# Reshaping a nanobody against an Actinotalea SurA-domain protein

The target is a SurA N-terminal domain-containing protein from Actinotalea.

Target sequence: MRVRTAAAVAAATTTAMLVAGCSTTPGAAAVVEGRTITQSTLDAAQQDLAPIFQGVDARTVLVGLIVAPYFLEAAAENGVAVSEEQAVEVVNQGLAESGQELPELSEGALEVLRFSLASQSLQQLEDAPAIISEVEAEIFEADVTINPRYGELDPETGQITAETLPWLHVGE

Starting nanobody, numbered sequentially along the chain: QVQLVETGGGLVQPGGSLRLSCTASGFIFELYAMTWYRQAPGKQRELVAVIGAFGSRTNYTDSVRGRFTISRDNTKNMVYLQMNSLKPEDTAVYYCNVDNSDSWGQGTQVTVSS

The structures and effects described here are all model predictions, untested by experiment.

## CDR1 and CDR2 at the target's 155–159 segment

According to the structural model, the first step, A33M with A53L, increases binding. Met33 in CDR1 rests on the target's Thr157 and Gln159, as alanine did. In CDR2, Ala53 only grazed that segment, whereas Leu53 lies against Gly158 and Gln159, probably filling spare room. Both edits enter the running best.

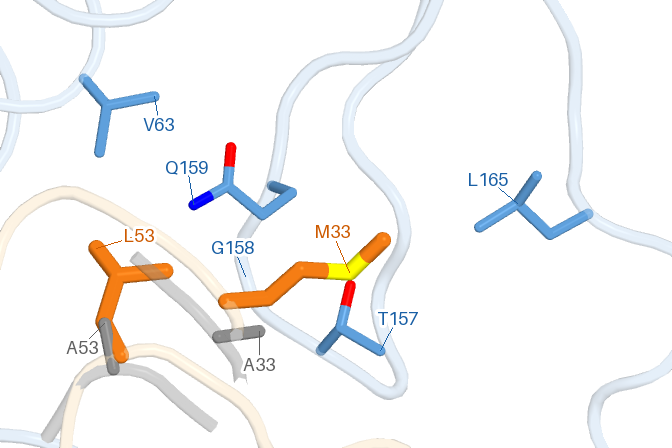
A33M and A53L near target Thr157, Gly158 and Gln159, with old side chains gray, new ones orange and target residues blue. Here and below, any dashes link polar atoms that lie close in one sampled model; some don't hold up in repeat predictions, and the text doesn't count them.

With G52Y, L53A and R57L included, the binder is predicted to fall far behind the running best. No reliable complex emerges. The edits shorten Leu53, put a ring where Gly52 skimmed target Thr157, and remove an arginine that lay on Phe140 and Glu156 and hydrogen-bonded to the Pro155 backbone. Any of these could be responsible.

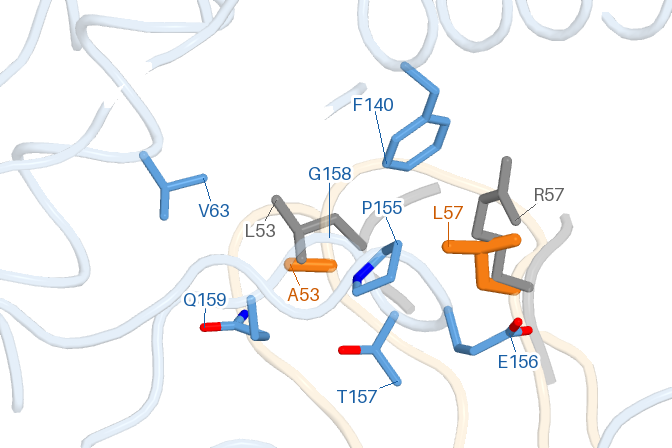
R57L and L53A, laid onto the earlier pose, near target Phe140, Pro155 and Gln159.

Predicted engagement of the target by the G52S, L53T, S56Y variant wanes sharply. Again the model cannot place the binder convincingly. Threonine offers less hydrophobic reach than Leu53, and tyrosine may be too bulky to replace Ser56's hydrogen bond to target Glu136, though the effects cannot be separated.

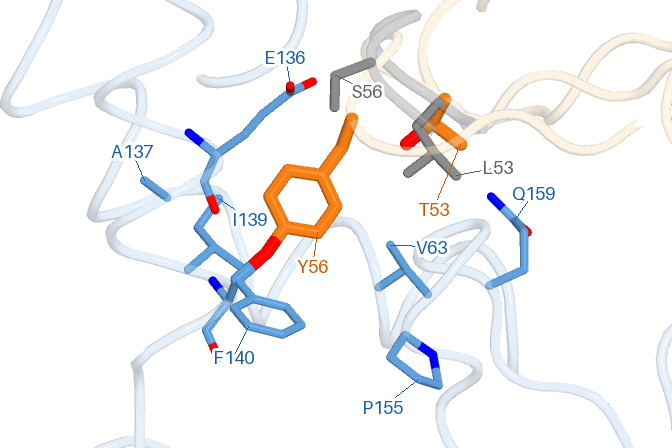
S56Y and L53T near target Glu136, Phe140 and Gln159.

According to the prediction, the I28S, N59F variant binds far worse than the running best. The binder's Ile28 had packed against target Phe53, and its Asn59 against Trp167. Phenylalanine might seem a natural partner for tryptophan, but without a dependable pose we cannot tell what either edit does.

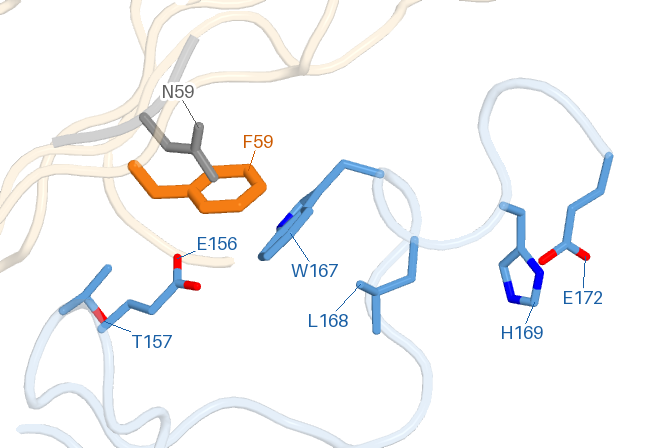
N59F near target Glu156, Trp167 and Leu168.

The E30S, G52D, R57Q variant should bind much less tightly than the running best. It also lacks a credible pose. Glu30 had leaned on target Phe115 and hydrogen-bonded to Ser116, a reach serine probably lacks. Adding aspartate while removing Arg57 also makes CDR2 more negative, which may sit poorly near the target's Glu136 and Glu156.

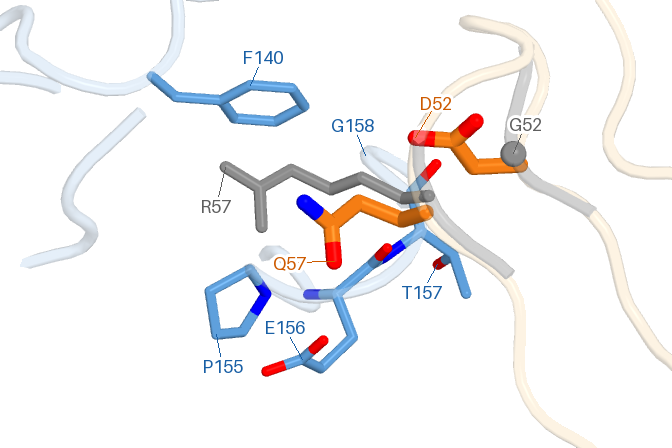
R57Q and G52D, laid onto the earlier pose, near target Phe140, Glu156 and Thr157.

## CDR2 and the helix carrying Glu136

The binder with V50Y, G55R and S56D is a predicted hit comparable to the running best. Tyr50 trades valine's contact with target Trp167 for Thr157 and Leu168, Arg55 reaches Pro129, and Leu53 gains a backbone hydrogen bond to Thr157. Asp56, however, replaces a hydrogen bond to target Glu136 with a like charge beside it. Gains and losses may cancel, and the edits are dropped.

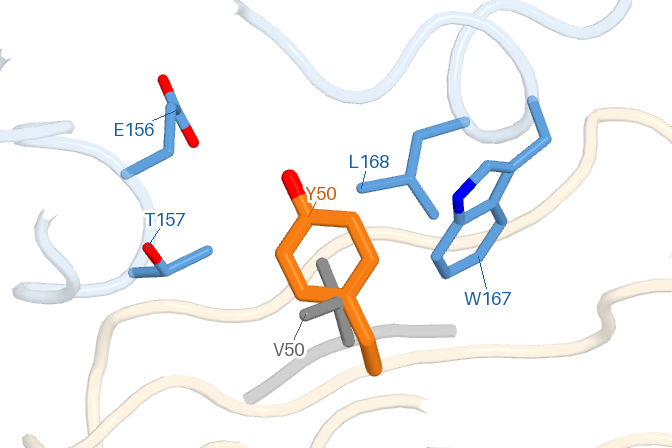
V50Y near target Thr157, Trp167 and Leu168.

According to the structural model, R57P greatly decreases binding. No trustworthy pose remains, and this time a single edit is responsible. Proline cannot reproduce arginine's reach to target Phe140, Glu156 and the Pro155 backbone, and it may also distort CDR2.

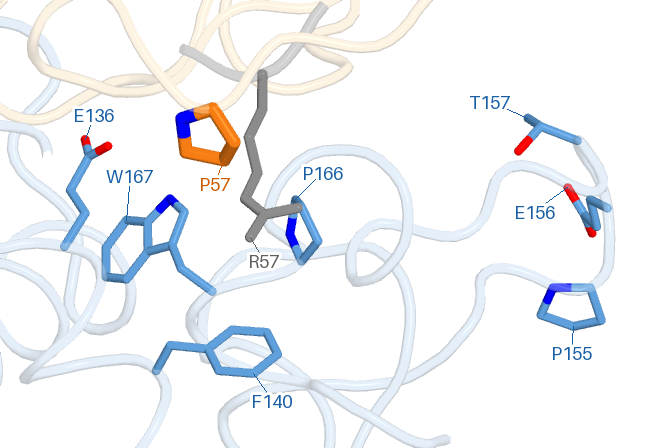
R57P near target Phe140, Pro155 and Glu156.

As long as it carries Y32D, F54V and S56H, the binder is expected to underperform the running best. The binder's Phe54 had touched target Phe71, Phe115 and Glu136, while valine reaches only Phe71, suggesting an underfilled hydrophobic patch. Asp32 hydrogen-bonds to Thr60 but gives up tyrosine's bond to the target's Gly55 backbone. His56 lies against Ser133 and Glu136 without serine's hydrogen bond. Elsewhere, Glu30 leaves target Phe115 and Asn74 leaves Gln123.

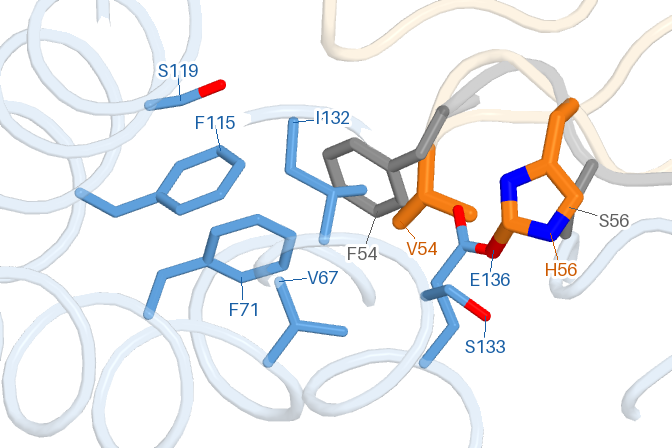
F54V and S56H near target Phe71, Phe115, Ser133 and Glu136.

## CDR1 and its neighbours across the interface

Modelled engagement of the target intensifies with M33A. Alanine still touches target Thr157 and Gln159, while Leu53 gains a backbone hydrogen bond to Thr157, Phe54 reaches Val67, and Glu30 settles against Gln120. The smaller side chain seems to let the loops seat more closely. This new running best differs from the start only by A53L, so leucine accounts for the first step's gain.

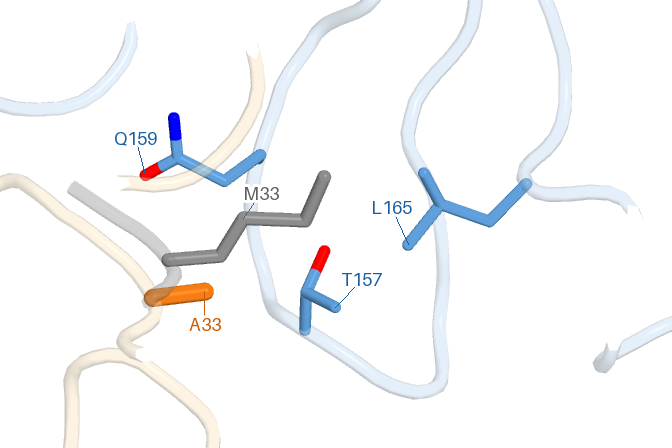
M33A near target Thr157, Gln159 and Leu165.

According to the prediction, the G26T, R57H, N59D variant binds about as well as the running best. Thr26 loses glycine's backbone hydrogen bond to target Gln54. His57 keeps Phe140 but forfeits arginine's salt bridge to Glu136 and its bond to Pro155, and Asp59 touches Trp167 while sitting near the like-charged Glu156. The pose shifts, costing Glu30 its hydrogen bonds but bringing the binder's Phe27 onto target Leu49, Phe53 and Val56, which may compensate. The edits are not kept.

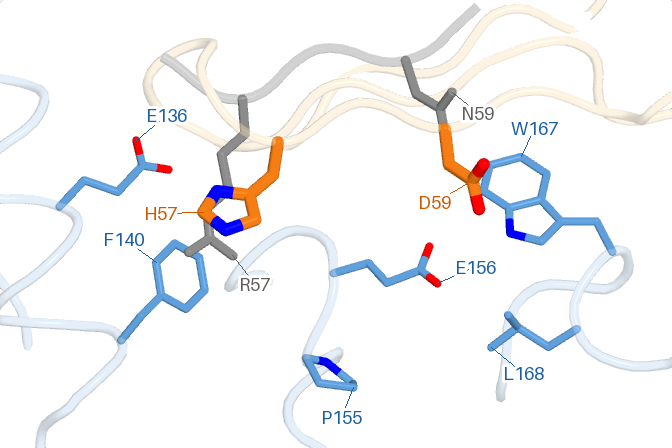
R57H and N59D near target Glu136, Phe140, Glu156 and Trp167.

The E30H, Y32F variant should bind less tightly than the running best. His30 preserves the hydrogen bonds to target Ser116 and Gln120 but no longer covers Phe115. Phe32 still lies on Thr60, yet has no hydroxyl for the target's Gly55 backbone. The binder's Phe54 also trades Ile139 and Phe140 for Phe115, so the cost may be spread across both loops.

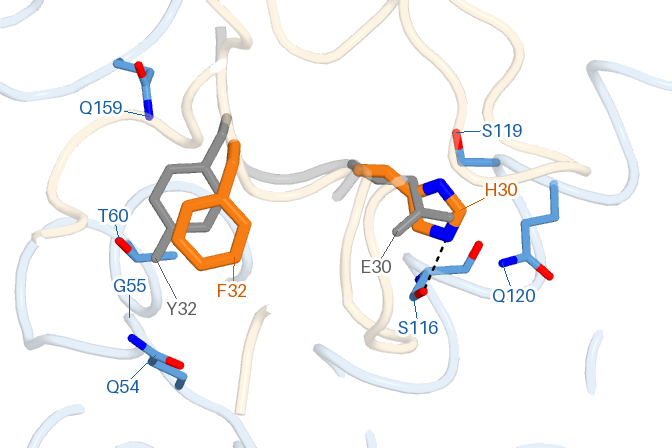
E30H and Y32F near target Gly55, Thr60, Ser116 and Gln120.

## CDR1 at the target's Phe53–Val56 loop

The binder with I28G and Y32H is a stronger predicted hit than the running best. Gly28 gives up isoleucine's contact with target Phe53, and His32 hydrogen-bonds to Thr60 instead of Gly55. In a shifted pose, the binder's Phe27 moves onto Phe53, Val56 and Thr60, apparently taking over the hydrophobic role. That may outweigh the hydrogen bonds lost by Gly26 and Glu30. Both edits are carried forward.

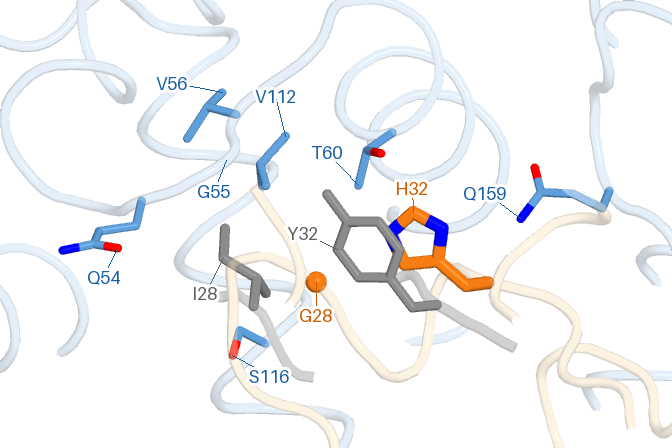
Y32H and I28G near target Gly55, Val56 and Thr60.

According to the structural model, F27Q with N100E sharply decreases binding. Phe27 had nestled among target Leu49, Phe53, Val56, Thr60, Val61 and Val112, with a backbone bond to Gln54; glutamine keeps only Phe53. Leu31 also leaves Val63 and Gly64, and His32 loses its bond to Thr60. Glu100 in CDR3 touches Leu165 as asparagine did. The likelier cause is the vacated hydrophobic patch, which Gly28 cannot cover.

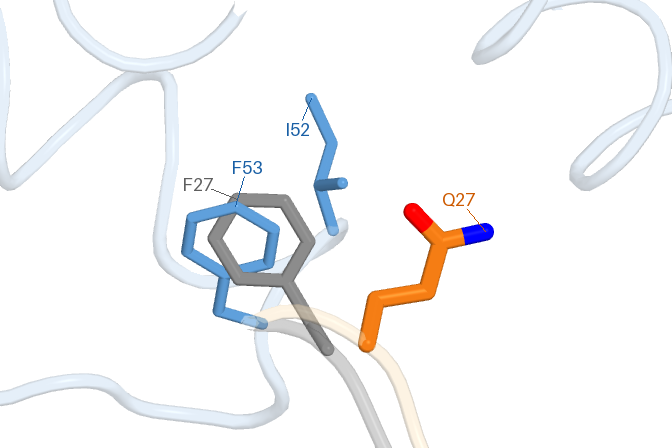
F27Q near target Ile52 and Phe53, with the old binder laid onto the new pose.

With F27T, G28I and D99H, the binder is predicted to outbind the running best by a wide margin. The ring goes again, but now Ile28 covers target Phe53 and Val56, while Thr27 hydrogen-bonds to the Gln54 backbone. The pose shifts, and the binder's Gln1, Val2 and Gly26 also engage Gln54, although His32 loses its bond to Thr60. His99 rests on Thr157, whereas aspartate bonded to Gln159. Losing Phe27 seems affordable when a neighbour supplies the hydrophobic contact, though no edit is isolated here. All three join the running best.

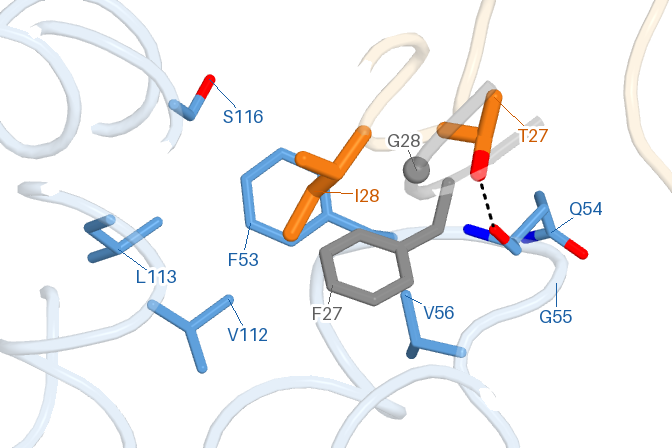
F27T and G28I near target Phe53, Gln54 and Val56.

## Binder positions 33 and 54

Predicted engagement by the A33L, F54R variant falls steeply. The model finds no convincing complex. The binder's Phe54 had sat among target Val67, Phe71, Glu136, Ile139 and Phe140, a mostly nonpolar site likely to disfavor arginine. Leucine may also crowd Thr157 and Gln159, where Ala33 packed and made a backbone hydrogen bond to Gln159.

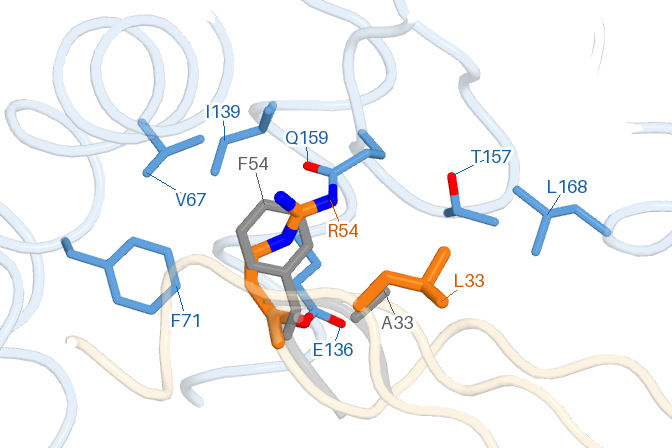
F54R and A33L near target Val67, Phe71, Ile139 and Gln159.

## The interface as a whole

The best design overall carries F27T, Y32H, A53L and D99H. It has a confidently modelled interface and is predicted to bind far better than the start.

Final sequence: QVQLVETGGGLVQPGGSLRLSCTASGTIFELHAMTWYRQAPGKQRELVAVIGLFGSRTNYTDSVRGRFTISRDNTKNMVYLQMNSLKPEDTAVYYCNVHNSDSWGQGTQVTVSS

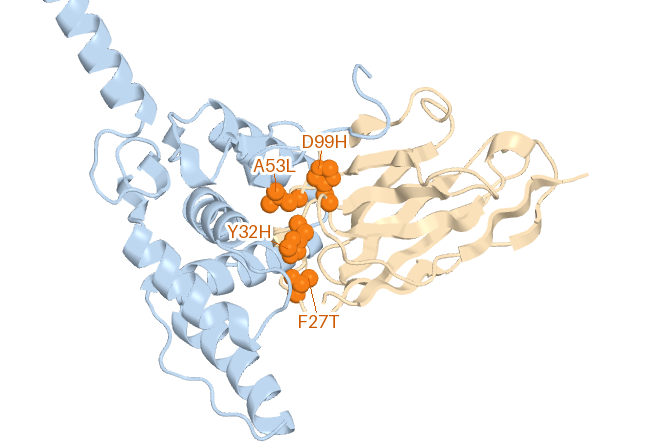
The final complex, target pale blue and binder pale orange, with side chains that differ from the start as orange spheres.

The predictions favor an interface carried by CDR1 and CDR2. The clearest preferences are leucine at binder position 53, against target Gly158 and Gln159, and a small alanine at 33. The target's Phe53 and Val56 appear to want a hydrophobic side chain from position 27 or 28, best supplied here by Ile28, with Thr27 and Gly26 bonding to the Gln54 backbone.

Less directly, they favor keeping the binder's Phe54 in the patch around target Phe71, Ser56 and Arg57 facing Glu136, and Glu30 reaching Ser116 and Gln120. His32 and His99 belong to the best design but were never tested alone. The changes to avoid are proline at 57 and, more tentatively, bulk at 33, a small or charged residue at 54, replacing Gly52, and leaving both 27 and 28 without a hydrophobic side chain.